Biochemist: What surface of the target does the binder cover?

Structural biologist: A helical face and the neighboring strands and loops of a CobW C-terminal domain-containing protein from Deinococcus. The structures and the binding outcomes are all computational predictions, and none has been measured experimentally.

Biochemist: The target sequence is: MISVSRTSALSTPNRRKSFTLEADQCLSLWGWQALTERIVTRPGHVLRVKGHLSLDAHPERLLVQAVRDVMTIEPTGQPRDNTCQLVVIGRDLNPSEEREFFARALTFQPSNPLARTGVAAER

The starting binder, a 116-residue nanobody, is: QVQLQESGGGLVQAGGSLRLSCVASGRISRLNMMVWFRQAPGKERKFVAAIDFGVKLYAESVKGRFTISRDNAKNTVHLQMNSLKPEDTAVYYCHSADVSDYEEYWGKGTQVTVSS

Folding the sequences together gives this model.
């Protein structure tokens, strides 16, 4: 059964919602940049983020915290587990749209993977 | 059409310090994340440090010794490298990307050599 999205969620007042972004894979530095840009440029909507992520460029599991436009990321001292789990609290956010964005960020590649591994930067 | 230019590399004795700079020019308004990578001879490029919206991340091998910072007024990112070790010897590259245009940019690199 295909459930047609109801417009009532789009007209929901400025109520806080909590939802989780999850993945069983690492996030690239490129994907991390896309995600952070989305978080910090919407401080009236993304109110708090907390959780863990794995970056393919960093060997440790990373703790992420954001409150409004202030974000921190810190290594935990534990090896990365190639997972991401971020709890998001916000207003006027559509969790399905945020999960779709996160799924795309997990696949972001600025260039061919071989180009990332030491190819000269000039184009 | 963004250009990144590193400077500040050189030869230094172990325990010494160097300060690298990366100046960005061109269409840079969408470059939020700046990253330092390094590459030793015959090895793959490895992440060193990143700064994104004031958030700083460091490779474990440099944590506590290196500090990344950004001067937005001069479109410059710095890497202060203290307590240098011979294993820090590498070409250091500045990197950024415009995620919206799927474009990435690399500098030409600056050599850092740490002697015992």
């Amino acid at each position: 059964m295909i459930s047609v999205s109801r417009t009532s969620a789009l007209s929901t007042p400025n109520r806080r919602k909590s939802f989780t972004l999850e993945a069983d894979q690492c996030l690239s530095l490129w994907g991390w940049q896309a995600l952070t840009e989305r978080i910090v440029t919407r401080p009236g909507h993304v109110l708090r983020v907390k959780g863990h992520l794995s970056l393919d460029a960093h060997p440790e599991r990373l703790l992420v915290q954001a409150v409004r436009d202030v974000m921190t990321i810190e290594p935990t001292g534990q090896p990365r587990d190639n997972t991401c789990q971020l709890v998001v609290i916000g207003r006027d956010l559509n969790p399905s749209e945020e999960r779709e964005f996160f799924a795309r960020a997990l696949t972001f590649q600025p260039s061919n993977p071989l180009a990332r591994t030491g190819v000269a930067a000039e184009r | 059409q963004v250009q990144l230019q590193e400077s500040g590399g050189g030869l230094v004795q172990a325990g010494g310090s160097l300060r690298l700079s990366c100046v960005a020019s061109g269409r840079i308004s969408r470059l939020n994340m700046m990253v330092w990578f390094r590459q030793a001879p015959g090895k793959e490029r490895k992440f060193v440090a990143a700064i994104d919206f004031g958030v700083k991340l460091y490779a474990e091998s440099v944590k506590g010794r290196f500090t990344i910072s950004r001067d937005n007024a001069k479109n410059t990112v710095h890497l202060q490298m203290n307590s240098l070790k011979p294993e820090d010897t590498a070409v250091y590259y500045c990197h950024s990307a415009d995620v919206s245009d799927y474009e990435e940019y690399w500098g030409k690199g600056t050599q850092v050599t740490v002697s015992s």

Numbering runs sequentially along each chain, with no antibody scheme. Each round makes swaps in the binder and is compared with the reference, the best design so far. What is your best estimate: does V35Y, in CDR1, strengthen, weaken or preserve binding?

Structural biologist: Weakens, by this estimate. Neither the starting design nor the variant settles into a reliable pose, so contacts cannot explain the difference. Val35 stays.

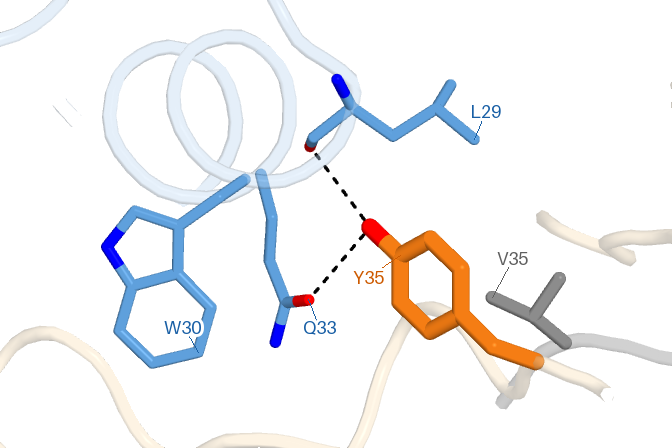
V35Y near target Leu29, Trp30 and Gln33, with the old side chain gray, the new one orange and target residues blue. Throughout, dashed lines are the polar contacts of just the one model drawn; the discussion ignores those that don't recur across predictions.

Biochemist: Estimate whether R30F/V55W/D101R, one swap in each CDR, improves, impairs or maintains binding.

Structural biologist: Likely improves, and this becomes the reference. A defined pose emerges, with the binder's Trp55 against target Trp32, Met71 and Ile73, a hydrophobic patch suited to a broad indole ring. Phe30 and Arg101 make no lasting contact. Trp55 is the plausible contributor, but the three swaps arrive together.

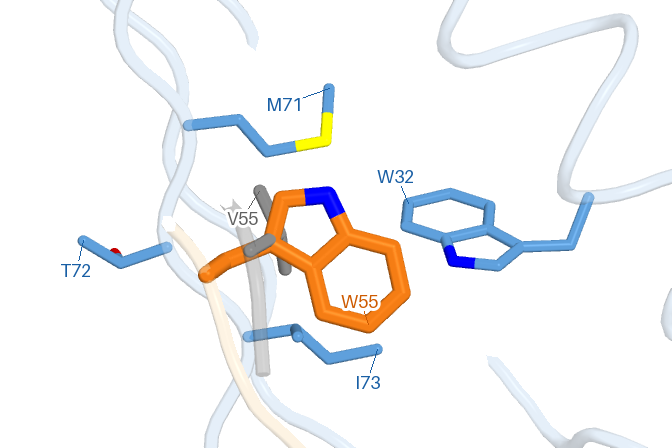
V55W with target Trp32, Met71 and Ile73.

Biochemist: Is W55M/V99N/Y102V harmful or helpful to the complex?

Structural biologist: Very harmful, the prediction says, and the pose becomes uncertain. Besides shrinking Trp55, this replaces two CDR3 residues: Val99, which touches target Trp30, Gln33, Ala34 and Phe108, and Tyr102, which also touches Phe108. Smaller or more polar replacements probably cover those surfaces poorly, though the blame cannot be divided.

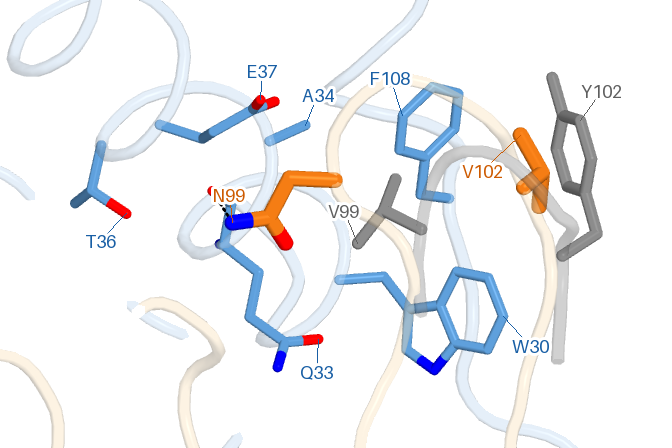
V99N and Y102V near target Trp30, Gln33, Ala34 and Phe108.

Biochemist: Would you expect L57F, in CDR2, to strengthen, weaken or preserve binding?

Structural biologist: Weaken, by this estimate. The binder's Leu57 rests against target His58, Leu62 and Pro75, whereas the phenylalanine variant has no dependable pose. Both side chains are hydrophobic, so I suspect the larger, flat ring is the wrong shape.

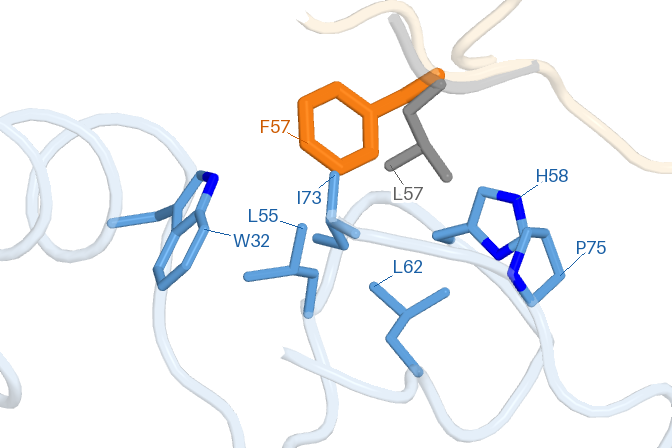
L57F on the earlier design's pose, near target His58, Leu62 and Pro75.

Biochemist: Does G54L, also in CDR2, improve, impair or maintain binding?

Structural biologist: Likely improves, giving a new reference. Gly54 has no stable contact, while Leu54 reaches target Thr36, Val40, Asp69 and Met71, presumably burying more nonpolar surface. The binder also shifts: its Met33 gains target Trp30, and its Trp55 now touches and hydrogen-bonds to Thr36. In exchange, binder Leu57 leaves Pro75 and Tyr102 leaves Phe108.

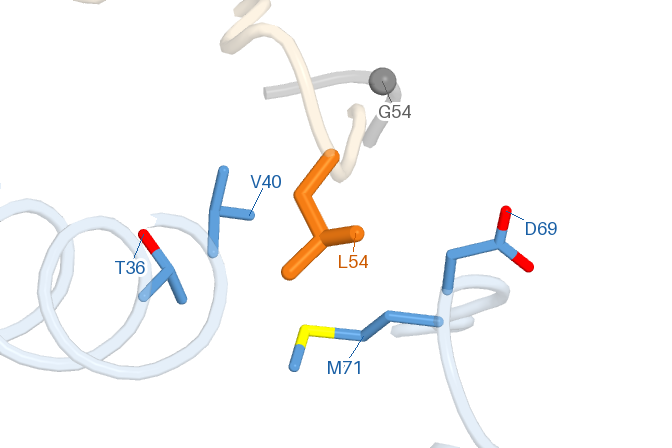
G54L, with the old binder overlaid on the new pose, near target Thr36, Val40, Asp69 and Met71.

Biochemist: Is L57Y harmful or helpful?

Structural biologist: Predicted to be very harmful. Leu57 still sits against target His58 and Leu62 in the reference, but tyrosine leaves the binder without a clear placement. As with phenylalanine, an aromatic ring seems to fit badly here.

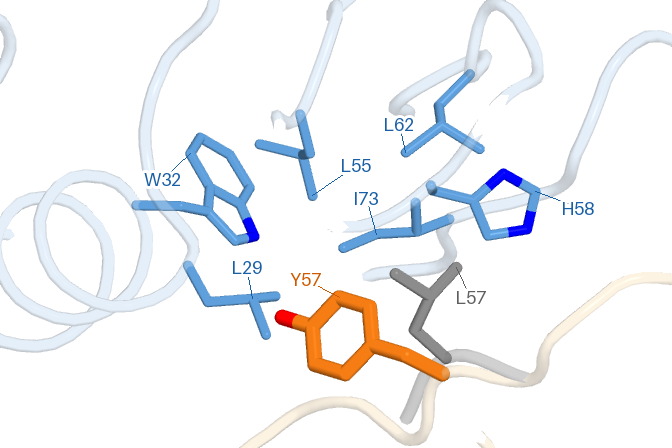
L57Y on the earlier design's pose, near target His58, Leu62 and Ile73.

Biochemist: What is your estimate for W55S/A97M/E104N: stronger, weaker or preserved binding?

Structural biologist: Much weaker, by this estimate, with no trustworthy pose. Serine cannot span Trp55's footprint on target Trp32, Thr36, Met71 and Ile73. In CDR3, methionine might crowd the spot where Ala97 meets target Trp30, and asparagine shortens Glu104, which touches target Pro110. Any of these could matter.

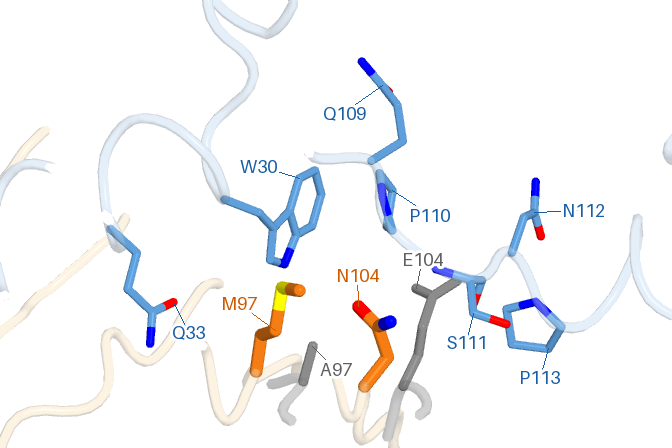
E104N and A97M near target Trp30, Pro110 and Ser111.

Biochemist: Estimate whether D52Y/Y102K improves, impairs or maintains binding.

Structural biologist: Likely impairs. The binder's Asp52 hydrogen-bonds to target Thr36; Tyr52 instead lies against Thr36, Glu37 and Val40. Position 102 makes no consistent contact either way. The pose moves, and although binder Ala97 gains a backbone hydrogen bond to target Gln33, Met33 loses Trp30, and Leu54 loses Thr36 and Val40. The new packing may come at the expense of the old.

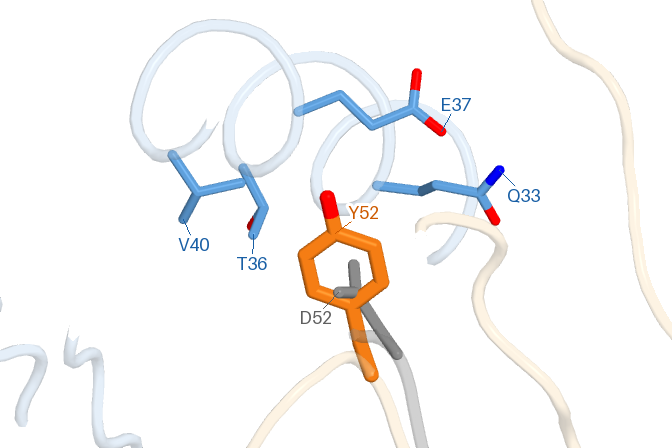
D52Y with target Thr36, Glu37 and Val40.

Biochemist: Is V35R/L54I harmful or helpful to the complex?

Structural biologist: Very harmful in the models, which no longer place the binder reliably. Val35 only grazes target Leu29, and arginine brings a long, charged chain toward that nonpolar residue. Isoleucine branches closer to the backbone than Leu54 and may fit less well against target Val40 and Met71. Neither swap is tested alone.

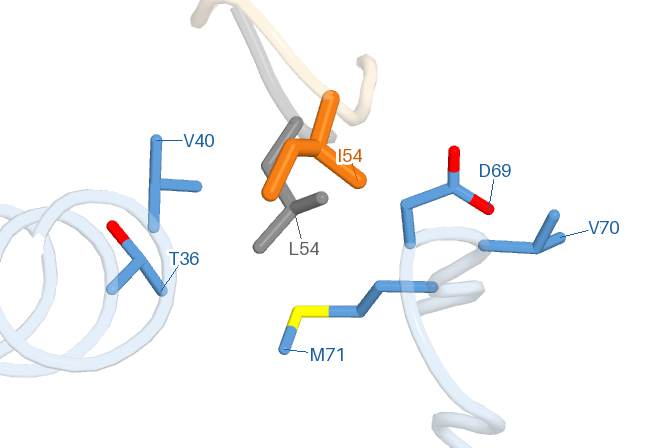
L54I on the earlier design's pose, near target Thr36, Val40, Asp69 and Met71.

Biochemist: Would F53M/L57F/Y102N strengthen, weaken or preserve binding?

Structural biologist: Weaken it greatly, by this estimate, leaving the pose unresolved. In the reference, binder Phe53 touches target Val40, Leu57 touches His58 and Leu62, and Tyr102 has no regular partner. L57F is already unfavorable alone in an earlier background, so it is a suspect, but the others may contribute.

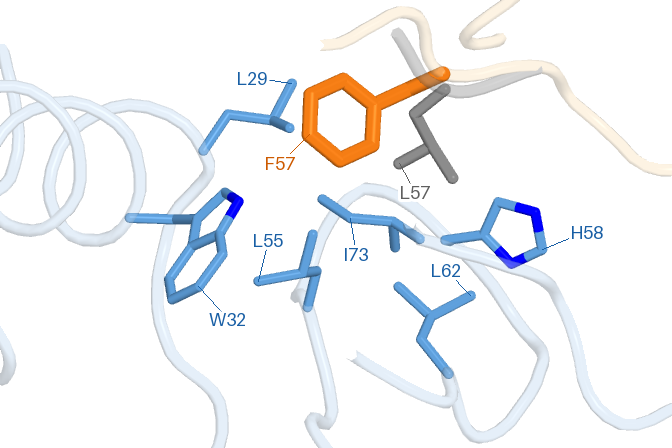
L57F on the earlier design's pose, near target Leu55, His58 and Leu62.

Biochemist: Does M33W, in CDR1, improve, impair or maintain binding?

Structural biologist: Likely impairs it severely. The binder's Met33 lies against target Leu29, Trp30 and Gln33, and with tryptophan no convincing pose remains. A flexible methionine can follow that helical surface, while a rigid double ring is probably too bulky.

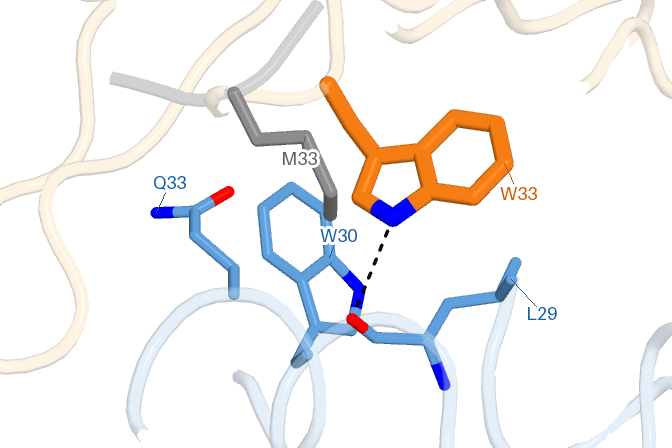
M33W with target Leu29, Trp30 and Gln33.

Biochemist: And is M33V harmful or helpful?

Structural biologist: Harmful, as predicted here, though the pose survives. Val33 touches target Gln33 and hydrogen-bonds to it through the backbone, but misses Leu29 and Trp30. Binder Leu54 also loses its contact with target Thr36, and Trp55 its hydrogen bond there. The position seems to need reach without bulk.

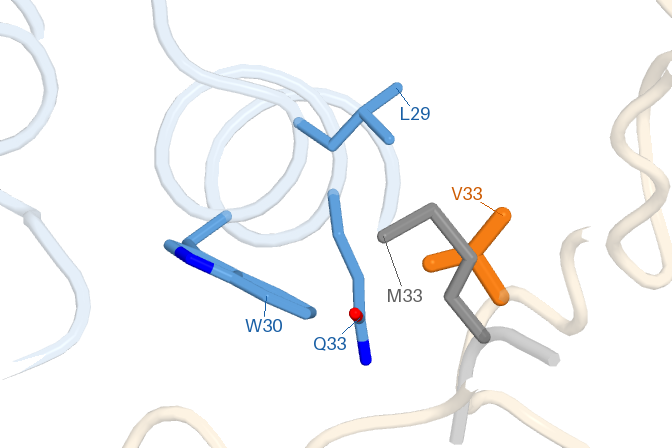
M33V with target Leu29, Trp30 and Gln33.

Biochemist: Your best estimate for L57G: does it strengthen, weaken or preserve binding?

Structural biologist: Weakens it sharply, by this estimate, and the placement becomes doubtful. Glycine has no side chain to offer target His58 and Leu62, and it may loosen the binder's backbone. Taken with the aromatic swaps, this suggests a site sized for leucine.

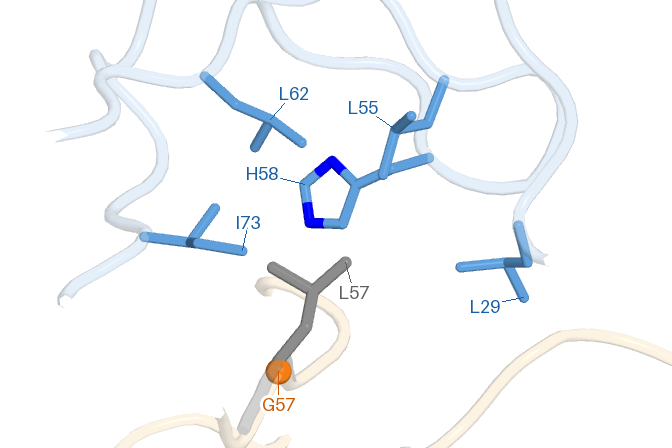
L57G on the earlier design's pose, near target His58, Leu62 and Ile73.

Biochemist: Estimate whether F53K/L57Y/E104A improves, impairs or maintains binding.

Structural biologist: Likely impairs it badly, with no settled pose. The swaps alter the binder residues facing target Val40, His58 and Leu62, and Pro110, respectively. Because L57Y alone causes a large predicted loss, we learn little about the other two.

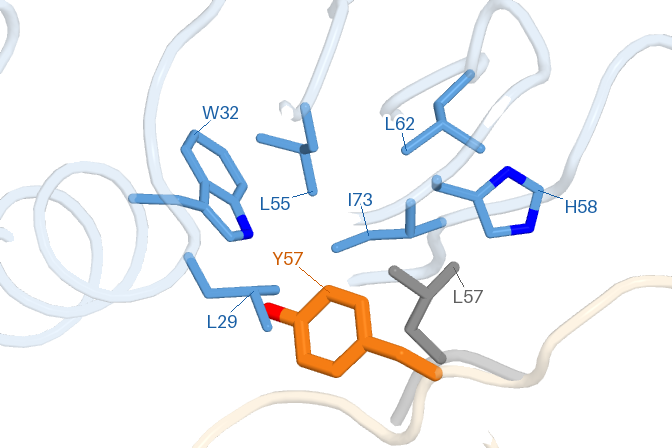
L57Y on the earlier design's pose, near target Leu55, His58 and Leu62.

Biochemist: Is L31D, in CDR1, harmful or helpful?

Structural biologist: Predicted harmful. Binder position 31 keeps its backbone hydrogen bond to target Gln33, but aspartate puts a negative charge close to target Glu37. The pose shifts and binder Leu54 loses Thr36. Repulsion between the carboxylates is a reasonable explanation.

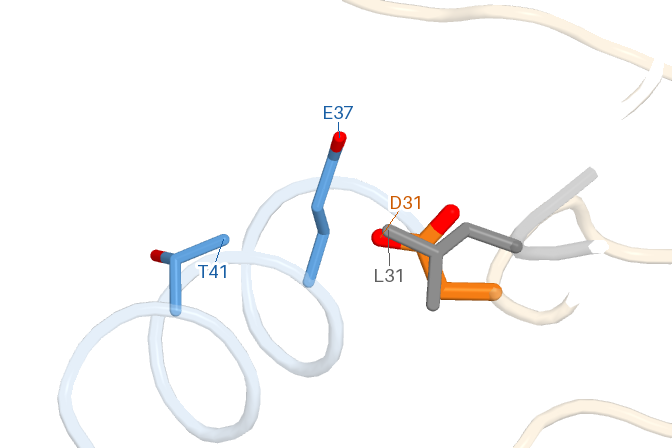
L31D with target Glu37 and Thr41.

Biochemist: Would Y58W/V99L strengthen, weaken or preserve binding?

Structural biologist: Roughly preserve it, by this estimate, so the reference stays. Binder position 58 hydrogen-bonds to target His58 through its backbone, which either aromatic residue can do. Leu99 touches target Trp30 and Phe108 just as Val99 does. These conservative swaps appear tolerated together, with no evident gain.

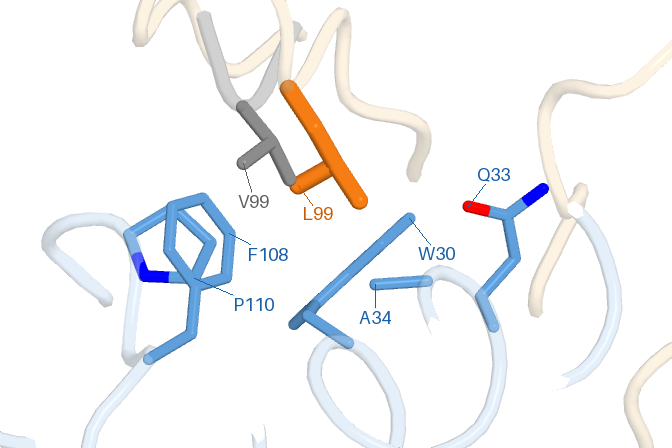
V99L near target Trp30, Phe108 and Pro110.

Biochemist: Does F53Y/S100R, in CDR2 and CDR3, improve, impair or maintain binding?

Structural biologist: Likely improves it greatly, and this becomes the reference. Yet neither new side chain holds a steady contact, and position 53 gives up target Val40. The binder repositions: its Asn32 gains a hydrogen bond to target Glu37 and its Ala97 reaches Pro110, while its Leu54 leaves Thr36. The benefit may be indirect; the contacts do not show which swap is responsible.

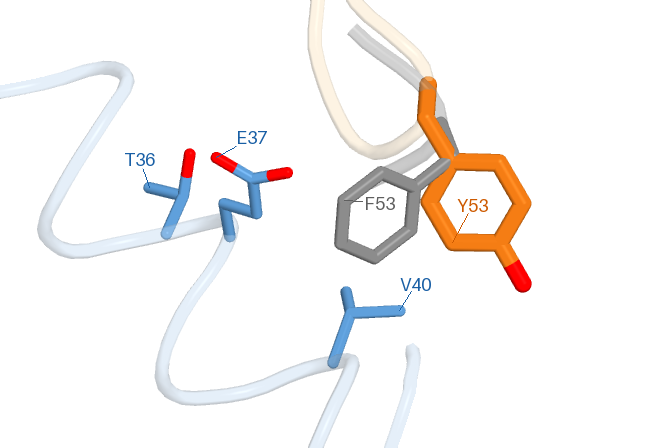
F53Y near target Thr36, Glu37 and Val40.

Biochemist: Is Y102L harmful or helpful to the complex?

Structural biologist: Very harmful, by prediction. In this reference the binder's Tyr102 rests on target Pro110, a common pairing of aromatic and proline rings. Leu102 loses that and merely brushes target Arg123. The pose shifts, and binder Leu54 regains Thr36, evidently without compensating. Tyr102 stays.

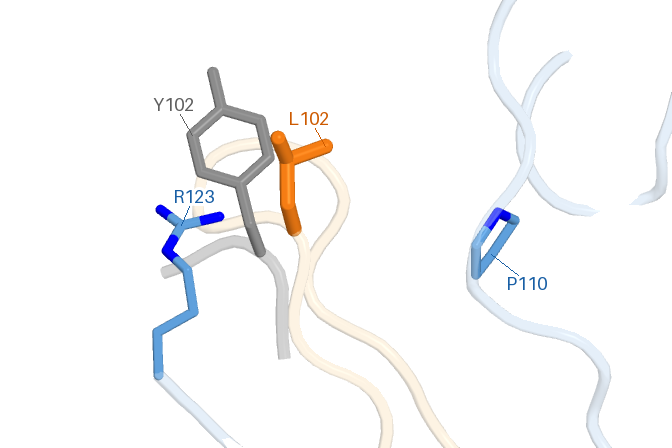
Y102L with target Pro110 and Arg123.

Biochemist: Which design comes out best overall?

Structural biologist: The one carrying R30F/F53Y/G54L/V55W/S100R/D101R. It has a confidently modeled interface and is predicted to bind far better than the start.

Its sequence is: QVQLQESGGGLVQAGGSLRLSCVASGRISFLNMMVWFRQAPGKERKFVAAIDYLWKLYAESVKGRFTISRDNAKNTVHLQMNSLKPEDTAVYYCHSADVRRYEEYWGKGTQVTVSS

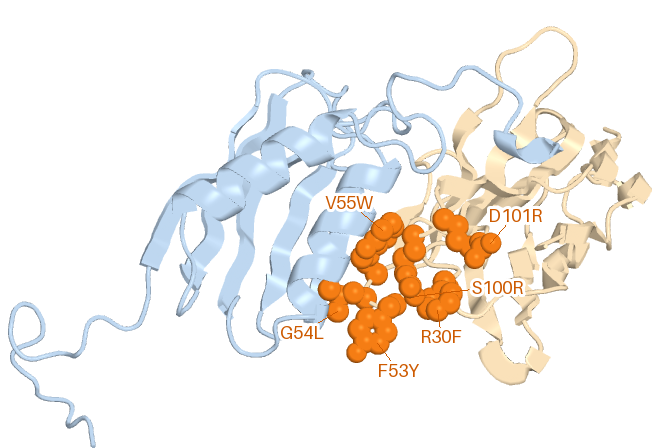
The whole final complex, with the target pale blue, the binder pale orange and side chains that differ from the start as orange spheres.

Biochemist: So what does this target want from a binder?

Structural biologist: The predictions favor closely fitted hydrophobic side chains. In CDR2, that means Leu54 against target Val40 and Met71, Leu57 against His58, Leu62 and Ile73, and Trp55 across Trp32, Met71 and Ile73, with a hydrogen bond to Thr36. Tryptophan's role is inferred, since it never changes alone. In CDR1, a long, flexible Met33 suits target Leu29, Trp30 and Gln33. In CDR3, Ala97 and an aliphatic residue at 99 cover target Trp30 and the loop around Pro110, where aromatic Tyr102 also sits.

Modeled polar contacts complete the interface: binder Asn32 with target Glu37, His95 with Trp30, Glu104 with Ser111, the Tyr58 backbone with His58, and framework Lys63 in a salt bridge with Glu74. Framework Phe47 adds packing on target Leu29, while the two chains' Glu60 residues sit close together, an untested like-charge pairing. The predictions also favor keeping Tyr53 and Arg100 as a pair, despite their lack of direct contacts.

On the binder, they argue against aromatics or glycine at 57, tryptophan or valine at 33, tyrosine at 35, leucine at 102, and a negative charge at 31, beside the target's Glu37.